Swapping side chains on a minibinder for an Hsp20 protein

The target is an Hsp20/alpha crystallin family protein from Thiohalomonas denitrificans.

Target sequence: MARHKEQFWLTRRMRVSAERRIQPLRWRPPTDIYRTGYGWMVKFELAGVEEEAVQVLLQGHWLRLSGSRVDLECSKGAEPHTLEITYSHFERTVELPIEAEGARLETEYRCGMFLVHIIEEGTTS

Starting minibinder: SPFKELLQQDVKSFRSKLQKHIRQYKSGELSLKEYKKNANIEVNLTQNLIDDYAEFAKNSPQRKEELKEFIKESIEVAEEADEEIAQ

This is the structural model for those sequences.
């Protein structure tokens, strides 16, 4: 069986990513974690998303957000010169210092920041 | 370990999503170009997970070893996908 570079395209992509020798533009939102009186608040830098399309999952210690944003075509005829803004899909996972499974989640999206309030059991709303 | 279980879930998800894209390509629902676009998204998402997990593992030799296995398995998933597309 003959194997060519194009046949192993995805394998090469995964190997290069794993070695971290080439860093393609990927959207990996910066994230802050706060300890609060009700539990936790986690703030994600997520400009350009539709709030309702962001998926939020809490499993044990881990809060995961996923979603996407599309590039806005604001200047027809423009030629790219320097591009730093990333688009398309993201998935970001953060680890809480203590387990929060079973907590109630409330979200808000404001000024391009996506906030996840993790409200521990037994706290008042 | 709970960390190992999380990694195992993610490998399974990565494989499942790629298998779905492969089926759509082989059925004619996706062109080869569209398949490659979708597969590249899955790799980019897996890269984000690796970055997150490296932070979780930075002070844990056990977690570093578990992450190393996750990376190896993710590469194997990509190899399986390439082999199926070549058939």
């Amino acid at each position: 069986m003959a194997r060519h570079k194009e046949q192993f395209w995805l394998t090469r992509r995964m190997r290069v990513s794993a070695e971290r020798r080439i860093q393609p533009l990927r959207w990996r939102p910066p994230t802050d974690i706060y300890r609060t009186g009700y539990g936790w608040m986690v703030k994600f830098e997520l400009a350009g998303v539709e709030e309702e399309a962001v998926q939020v999952l809490l499993q044990g210690h881990w809060l995961r957000l996923s979603g996407s944003r599309v590039d806005l075509e604001c200047s027809k005829g423009a030629e790219p010169h320097t591009l730093e803004i990333t688009y398309s899909h993201f998935e970001r996972t953060v680890e809480l210092p203590i387990e929060a499974e079973g907590a109630r989640l409330e979200t808000e999206y404001r000024c391009g920041m996506f906030l996840v309030h993790i409200i521990e059991e037994g706290t008042t709303s | 370990s709970p960390f190992k279980e999380l990694l195992q879930q993610d490998v399974k998800s990565f494989r499942s999503k790629l298998q779905k894209h492969i089926r759509q390509y082989k059925s004619g629902e996706l062109s080869l170009k569209e398949y490659k676009k979708n597969a590249n998204i899955e790799v980019n998402l897996t890269q984000n997970l690796i970055d997150d997990y490296a932070e979780f593992a930075k002070n844990s030799p056990q977690r570093k070893e578990e992450l190393k296995e996750f990376i190896k398995e993710s590469i194997e998933v990509a190899e399986e996908a390439d082999e199926e597309i070549a058939q």

None of these binders has been made or tested, so every structure and binding effect here is a computed prediction.

We begin with Phe3→Leu, in the binder's first helix, where the phenylalanine rests against the target's Trp62. Is this a gain or a loss for binding?

Prediction: Seemingly neither. Leucine also leans on Trp62, so an aromatic ring appears optional here. The starting design remains the current lead.

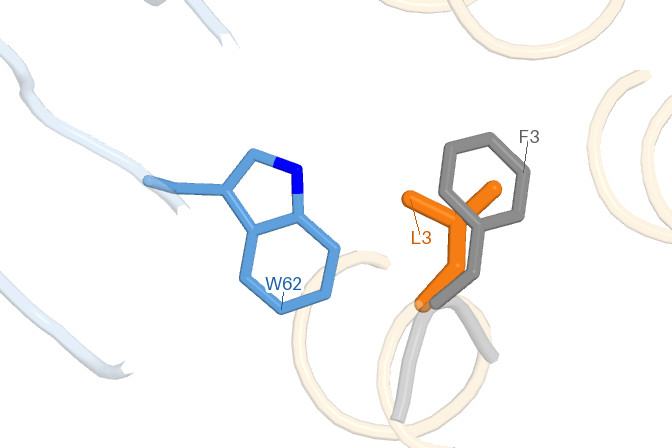
Phe3→Leu beside target Trp62, with the old side chain gray, the new one orange and the target's residues blue. Here and below, any dashes link polar atoms that lie close in one sampled model; a bond that most other predictions lack is treated as absent in the text.

Phe56, in the binder's second helix, lies against the target's Trp62, Thr93, Val94 and Glu95. Does Phe56→Met disrupt the association?

Prediction: No, it greatly promotes it, and this variant becomes the current lead. Methionine touches the same residues. Its flexible chain may fit these strands better than a rigid ring, though the contacts alone don't show why.

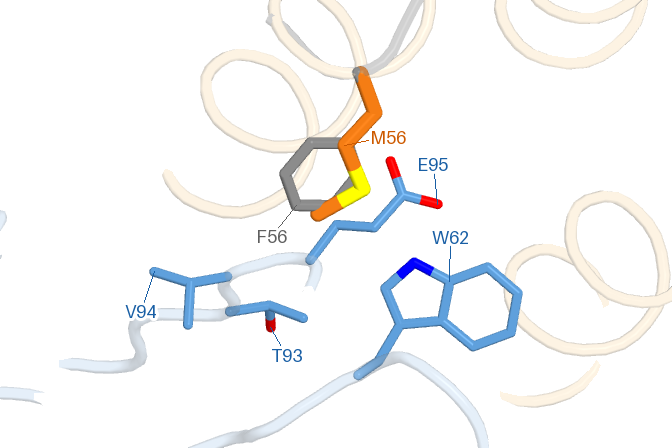
Phe56→Met with target Trp62, Thr93, Val94 and Glu95.

On the same helix, Leu45 covers the target's His89, Phe90 and Glu91. Is Leu45→Lys a stronger binder than the current lead?

Prediction: No, weaker. Lysine keeps only His89, and the binder's Asp10 ends up near the like-charged target Glu91. This patch probably prefers hydrophobic cover to a charged side chain.

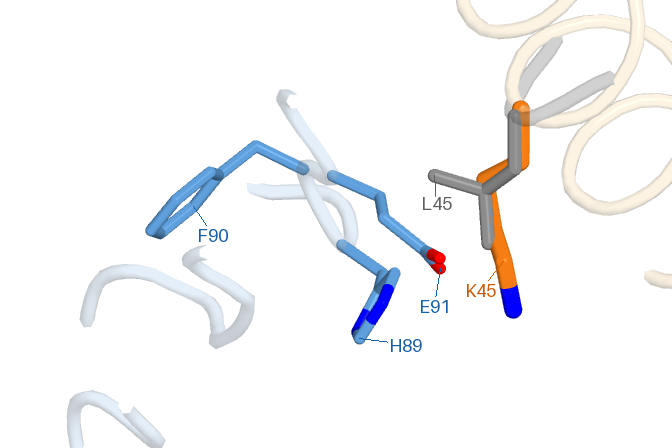
Leu45→Lys with target His89, Phe90 and Glu91.

Ile71, in the binder's third helix, just grazes the target's Ala18. Does Ile71→Val outperform the current lead?

Prediction: No, it is on par, so isoleucine stays. Valine has no lasting contact with the target, suggesting that the brush with Ala18 is worth little.

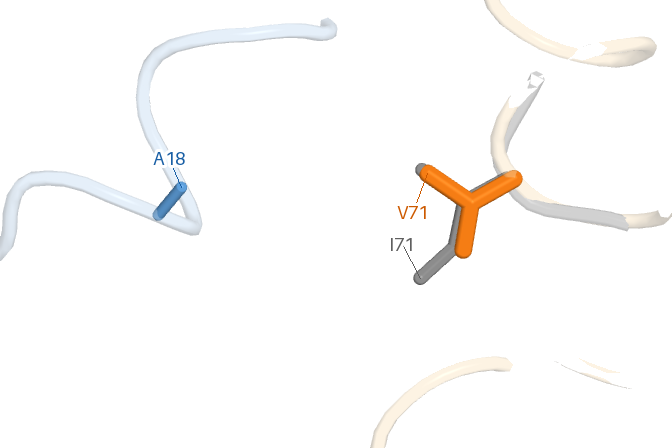
Ile71→Val near target Ala18.

The binder's Asp52 forms salt bridges with the target's Arg28 and Arg92, and sits against Thr93 while hydrogen bonding to its backbone. Is Asp52→Glu a gain or a loss?

Prediction: Seemingly a large loss. The variant cannot be placed on the target with confidence, so its contacts are unknown. The charge is unchanged, which points to length: an extra methylene may push the carboxylate past the spot where it can reach all its partners.

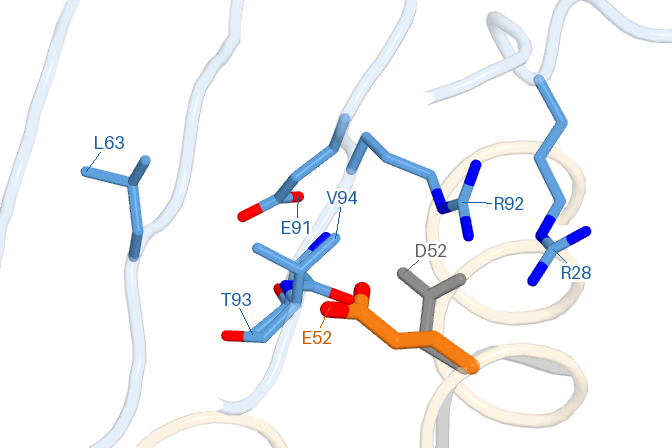
Asp52→Glu laid onto the earlier design's pose, with target residues including Arg28, Arg92 and Thr93.

Back to the binder's Ile71 and its faint touch on target Ala18. Does Ile71→Leu disrupt the association?

Prediction: Yes, it weakens it. Leucine actually settles more fully against Ala18, so the contacts don't explain the loss. Since valine is tolerated, a beta-branched shape may suit the binder's own packing.

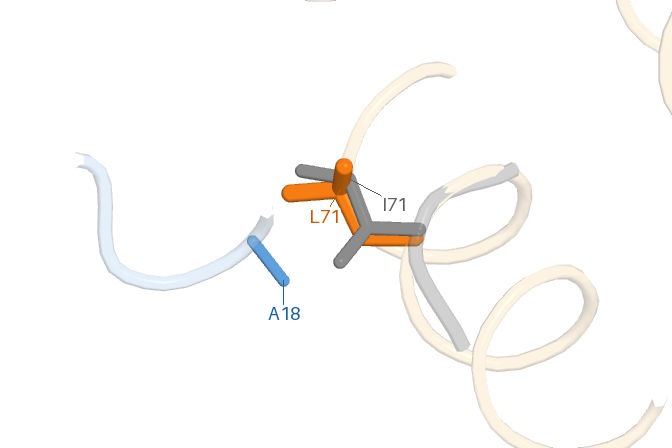
Ile71→Leu near target Ala18.

The next step is Pro2→Thr + Asn44→Tyr + Leu45→Ile + Ile75→Val. On the target, Pro2 touches Trp62, Asn44 hydrogen bonds to Arg13 and meets Arg26, Leu45 covers His89 through Glu91, and Ile75 touches Met14 and Arg15. Is this variant stronger than the current lead?

Prediction: No, weaker. Tyr44 gains hydrogen bonds to the target backbone at Trp27 and His89, and Val75 keeps its neighbours. But the Arg13 bond goes, Thr2 hardly reaches Trp62, and Ile45 holds only Glu91. Thinner packing could be the cost, though no single swap can be blamed.

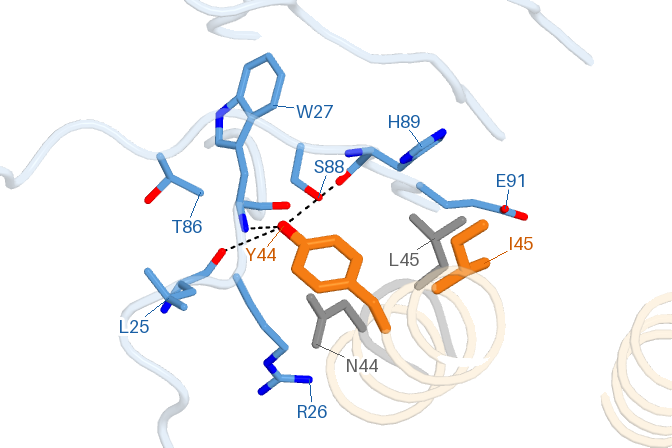
Asn44→Tyr + Leu45→Ile with target residues including Arg26, Trp27, His89 and Glu91.

Ala78, in the binder's third helix, nestles against the target's Leu10 and Met14. Does Ala78→Gly outperform the current lead?

Prediction: No, it performs about equally and is not kept. Glycine loses both contacts, and the binder's Thr46 and Ile75 also let go of Met14. This part of the target seems to contribute little.

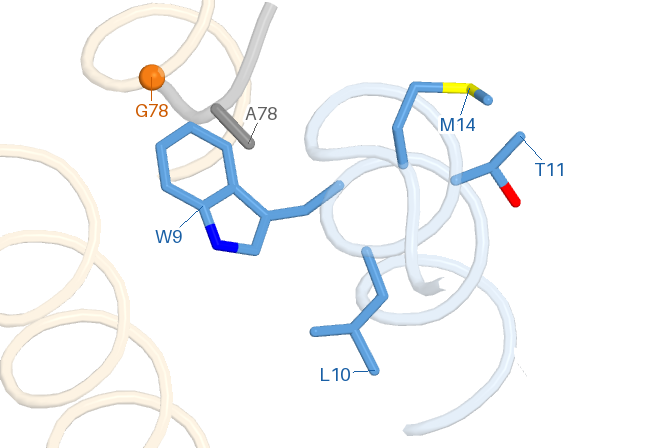
Ala78→Gly with target Trp9, Leu10, Thr11 and Met14.

Now take Gln47→Tyr + Ala54→Thr + Arg63→Glu + Glu79→Met. Gln47 lies against the target's Ser17 and Arg26, while Ala54 has no regular partner. Arg63 pairs with target Glu95, and Glu79 with target Arg15, besides contacting Thr11. Gain or loss?

Prediction: Seemingly a loss. Tyr47 adds hydrogen bonds to the target backbone at Met14 and Ala18, Thr54 stays clear, and Met79 keeps Thr11. Both salt bridges disappear, however, and may outweigh the additions, although the swaps are not separated.

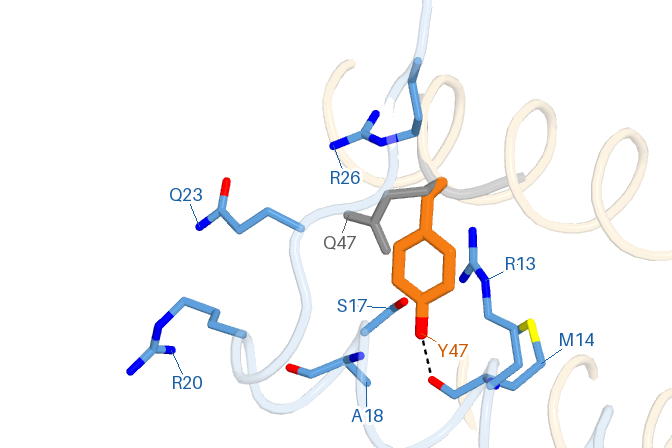
Gln47→Tyr with target residues including Met14, Ser17, Ala18 and Arg26.

Consider Leu6→Trp + Asn48→Gln + Asp52→Arg + Arg63→Ile. Leu6 rests on the target's Trp62, and Asn48 hydrogen bonds to its Arg26 and the backbone of Trp27 and Glu91. Asp52 bridges target Arg28 and Arg92, and Arg63 pairs with target Glu95. Does this set disrupt the association?

Prediction: Yes, severely. The binder shifts and leaves Trp62. Gln48 meets target Leu83, Arg52 pairs with target Asp71, Trp6 skims target Cys74 and Lys76, and Ile63 finds no partner. A positive charge where two target arginines converge is a likely culprit, though the other swaps may contribute.

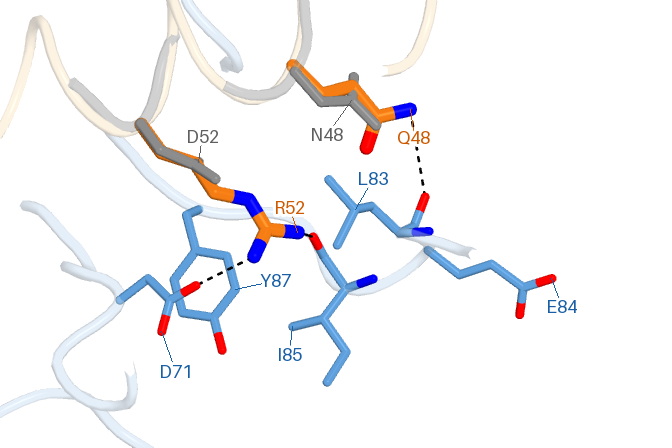
Asp52→Arg + Asn48→Gln, with the old binder laid onto the new pose, near target Asp71, Leu83, Ile85 and Tyr87.

Next comes Leu6→Tyr + Gln9→His + Asn40→Met + Asp51→Trp. On the target, Leu6 touches Trp62, Gln9 hydrogen bonds to Gln59, Asn40 meets Trp9 and bonds to Arg13, and Asp51 pairs with Arg26 while touching Arg28. Is this a stronger binder than the current lead?

Prediction: No, far weaker. Tyr6 keeps Trp62 and reaches Gln59, but His9 loses its partner and Met40 touches Trp9 and Arg13 without a hydrogen bond. Trp51 spreads over target Arg20, Pro24 and Arg28, giving up the salt bridge. Trading polar pairings for bulk plausibly hurts, with the blame undivided.

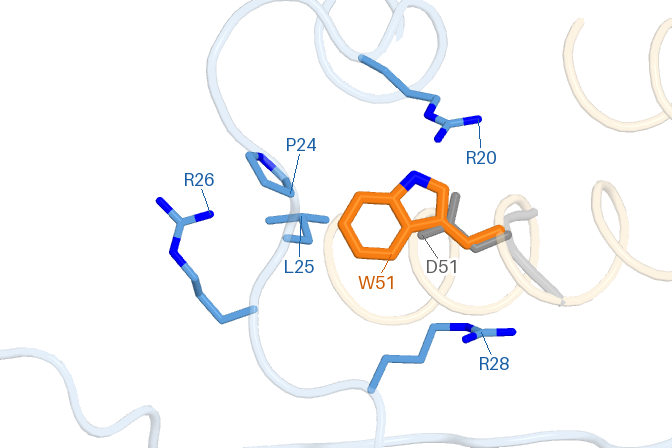
Asp51→Trp with target residues including Arg20, Pro24, Arg26 and Arg28.

Ala39, in the binder's second helix, sits against the target's Trp9 and Leu10. Does Ala39→Glu outperform the current lead?

Prediction: Yes, and it becomes the new lead. Glu39 forms a salt bridge with target Arg12, and the pose shifts. Several contacts with target Trp9, Leu10 and Met14 fall away, while the binder's Asn48 and Asp52 gain packing against Arg26 and Arg92. An acid likely suits this arginine-rich stretch better than a small hydrophobic group.

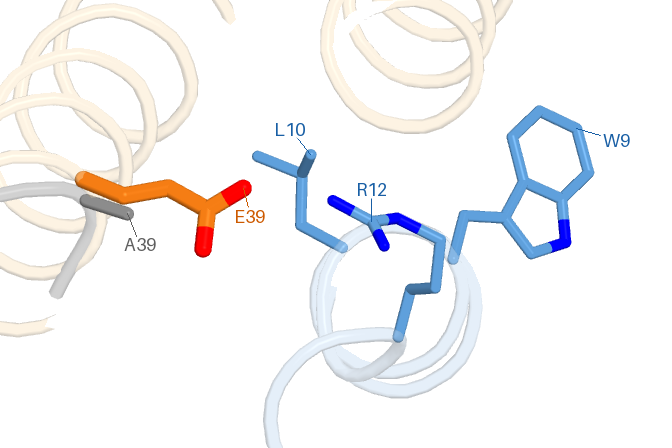
Ala39→Glu with target Trp9, Leu10 and Arg12.

Lys20, in the binder's first helix, has no consistent contact with the target. Is Lys20→Glu a gain or a loss?

Prediction: Seemingly a wash, so lysine stays. The pose shifts and the binder's Asn40 and Val43 release target Arg13, but Glu20 finds no partner. Negative charge appears to help only when it has something to pair with.

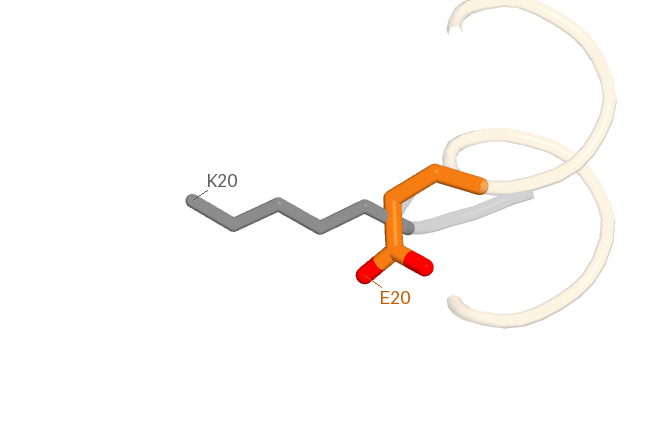
Lys20→Glu, with no target residue close enough to draw.

Glu73, in the binder's third helix, also stands clear of the target. Does Glu73→Gln disrupt the association?

Prediction: No, it is essentially unaffected, and the current lead stands. Glutamine stays clear too. The same contacts with target Arg13 vanish, again suggesting that they matter little.

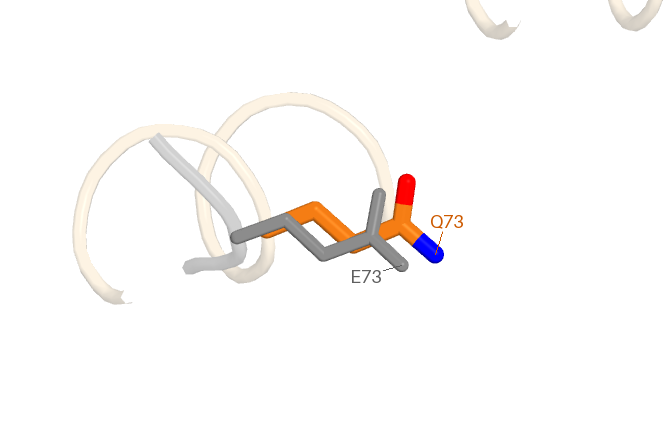
Glu73→Gln, with no target residue within drawing range.

The binder's Leu6 joins Pro2 and Phe3 against target Trp62. Is Leu6→Val a stronger binder than the current lead?

Prediction: No, weaker. Valine still touches Trp62, and the binder's Asn40 loses its bond to target Arg13, as it does in neutral steps. More likely causes are that the shorter side chain covers the ring less well and is less comfortable in a helix.

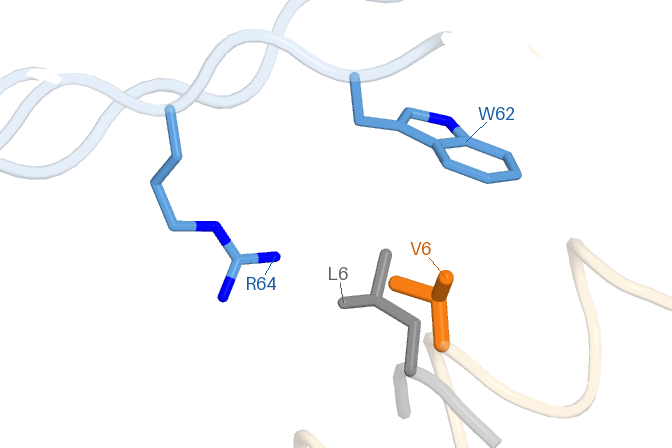
Leu6→Val with target Trp62 and Arg64.

Ile41, in the binder's second helix, leans on target His89. Does Ile41→His outperform the current lead?

Prediction: No, it underperforms. Histidine keeps the His89 contact, and only the Asn40 bond to target Arg13 is lost, so the contacts say little. A polar ring may fit here less snugly than a hydrophobic side chain.

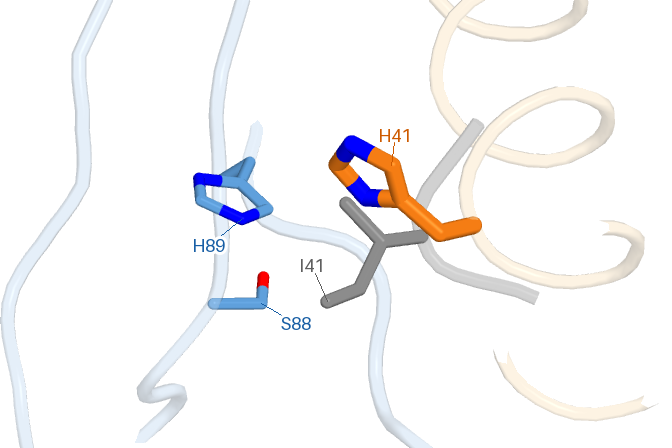
Ile41→His with target Ser88 and His89.

Now for Leu7→Met + Lys36→Phe + Asn40→Gln + Ile75→Val. In the current lead, Leu7 and Lys36 have no stable target contact, Asn40 hydrogen bonds to target Arg13, and Ile75 touches target Trp9. Gain or loss?

Prediction: Seemingly a gain, and all four swaps are kept. Met7 and Val75 sit off the target, and Phe36 brushes its Gln23. Gln40 settles on target Pro24, as do the binder's Lys37 and Ile41, while Asn44 hydrogen bonds to that proline's backbone. This new grip may explain the gain, but no one swap can claim it.

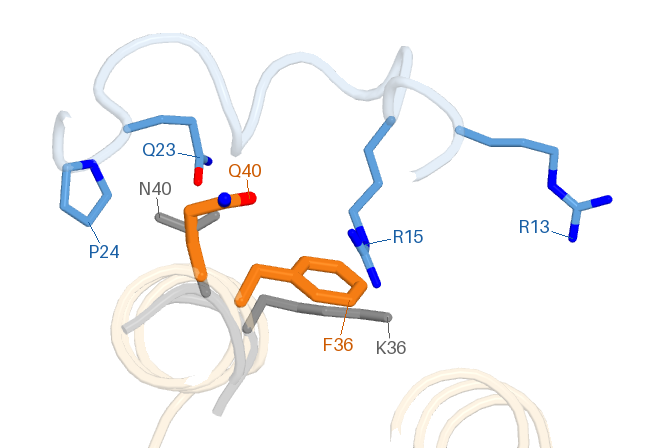
Asn40→Gln + Lys36→Phe with target Arg13, Arg15, Gln23 and Pro24.

That variant is the best overall, carrying Leu7→Met + Lys36→Phe + Ala39→Glu + Asn40→Gln + Phe56→Met + Ile75→Val. It is predicted to bind far better than the starting design, with a confidently modelled interface.

Final minibinder: SPFKELMQQDVKSFRSKLQKHIRQYKSGELSLKEYFKNEQIEVNLTQNLIDDYAEMAKNSPQRKEELKEFIKESVEVAEEADEEIAQ

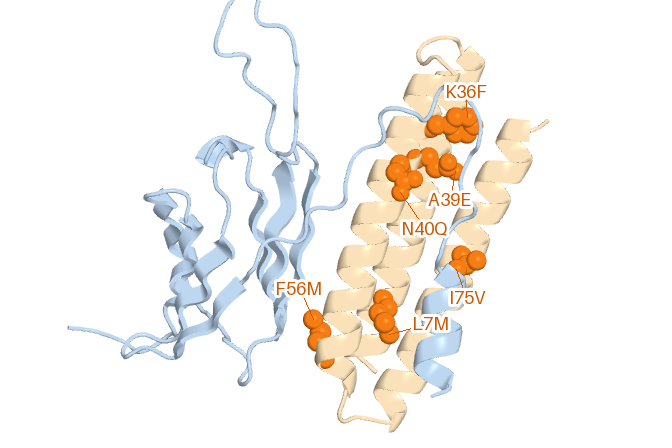
The final complex, with the target pale blue, the binder pale orange and side chains that differ from the start as orange spheres.

So what does this target want? The predictions favor acids placed directly against its arginines. The binder's Asp52 meets Arg28 and Arg92, and even glutamate is a poor substitute. Asp51 pairs with Arg26, Asp10 with Arg64, Glu39 with Arg12, and Asp82 with Arg12 and Arg15. Around them, the binder's Asn48 and Asn44 hydrogen bond to the target's backbone, and its Arg63 pairs with target Glu95.

On the target's strands, the predictions favor well-fitted hydrophobic side chains: methionine at binder position 56, leucine at 6 and either phenylalanine or leucine at 3 around Trp62, with Ile41 and Leu45 by His89. Packing around target Pro24 also looks useful, while contacts with its Trp9, Leu10, Arg13 and Met14 seem dispensable. The predictions argue against lengthening Asp52, shortening Leu6, putting histidine at 41, lysine at 45 or leucine at 71, and making sets of swaps that give up salt bridges for bulk.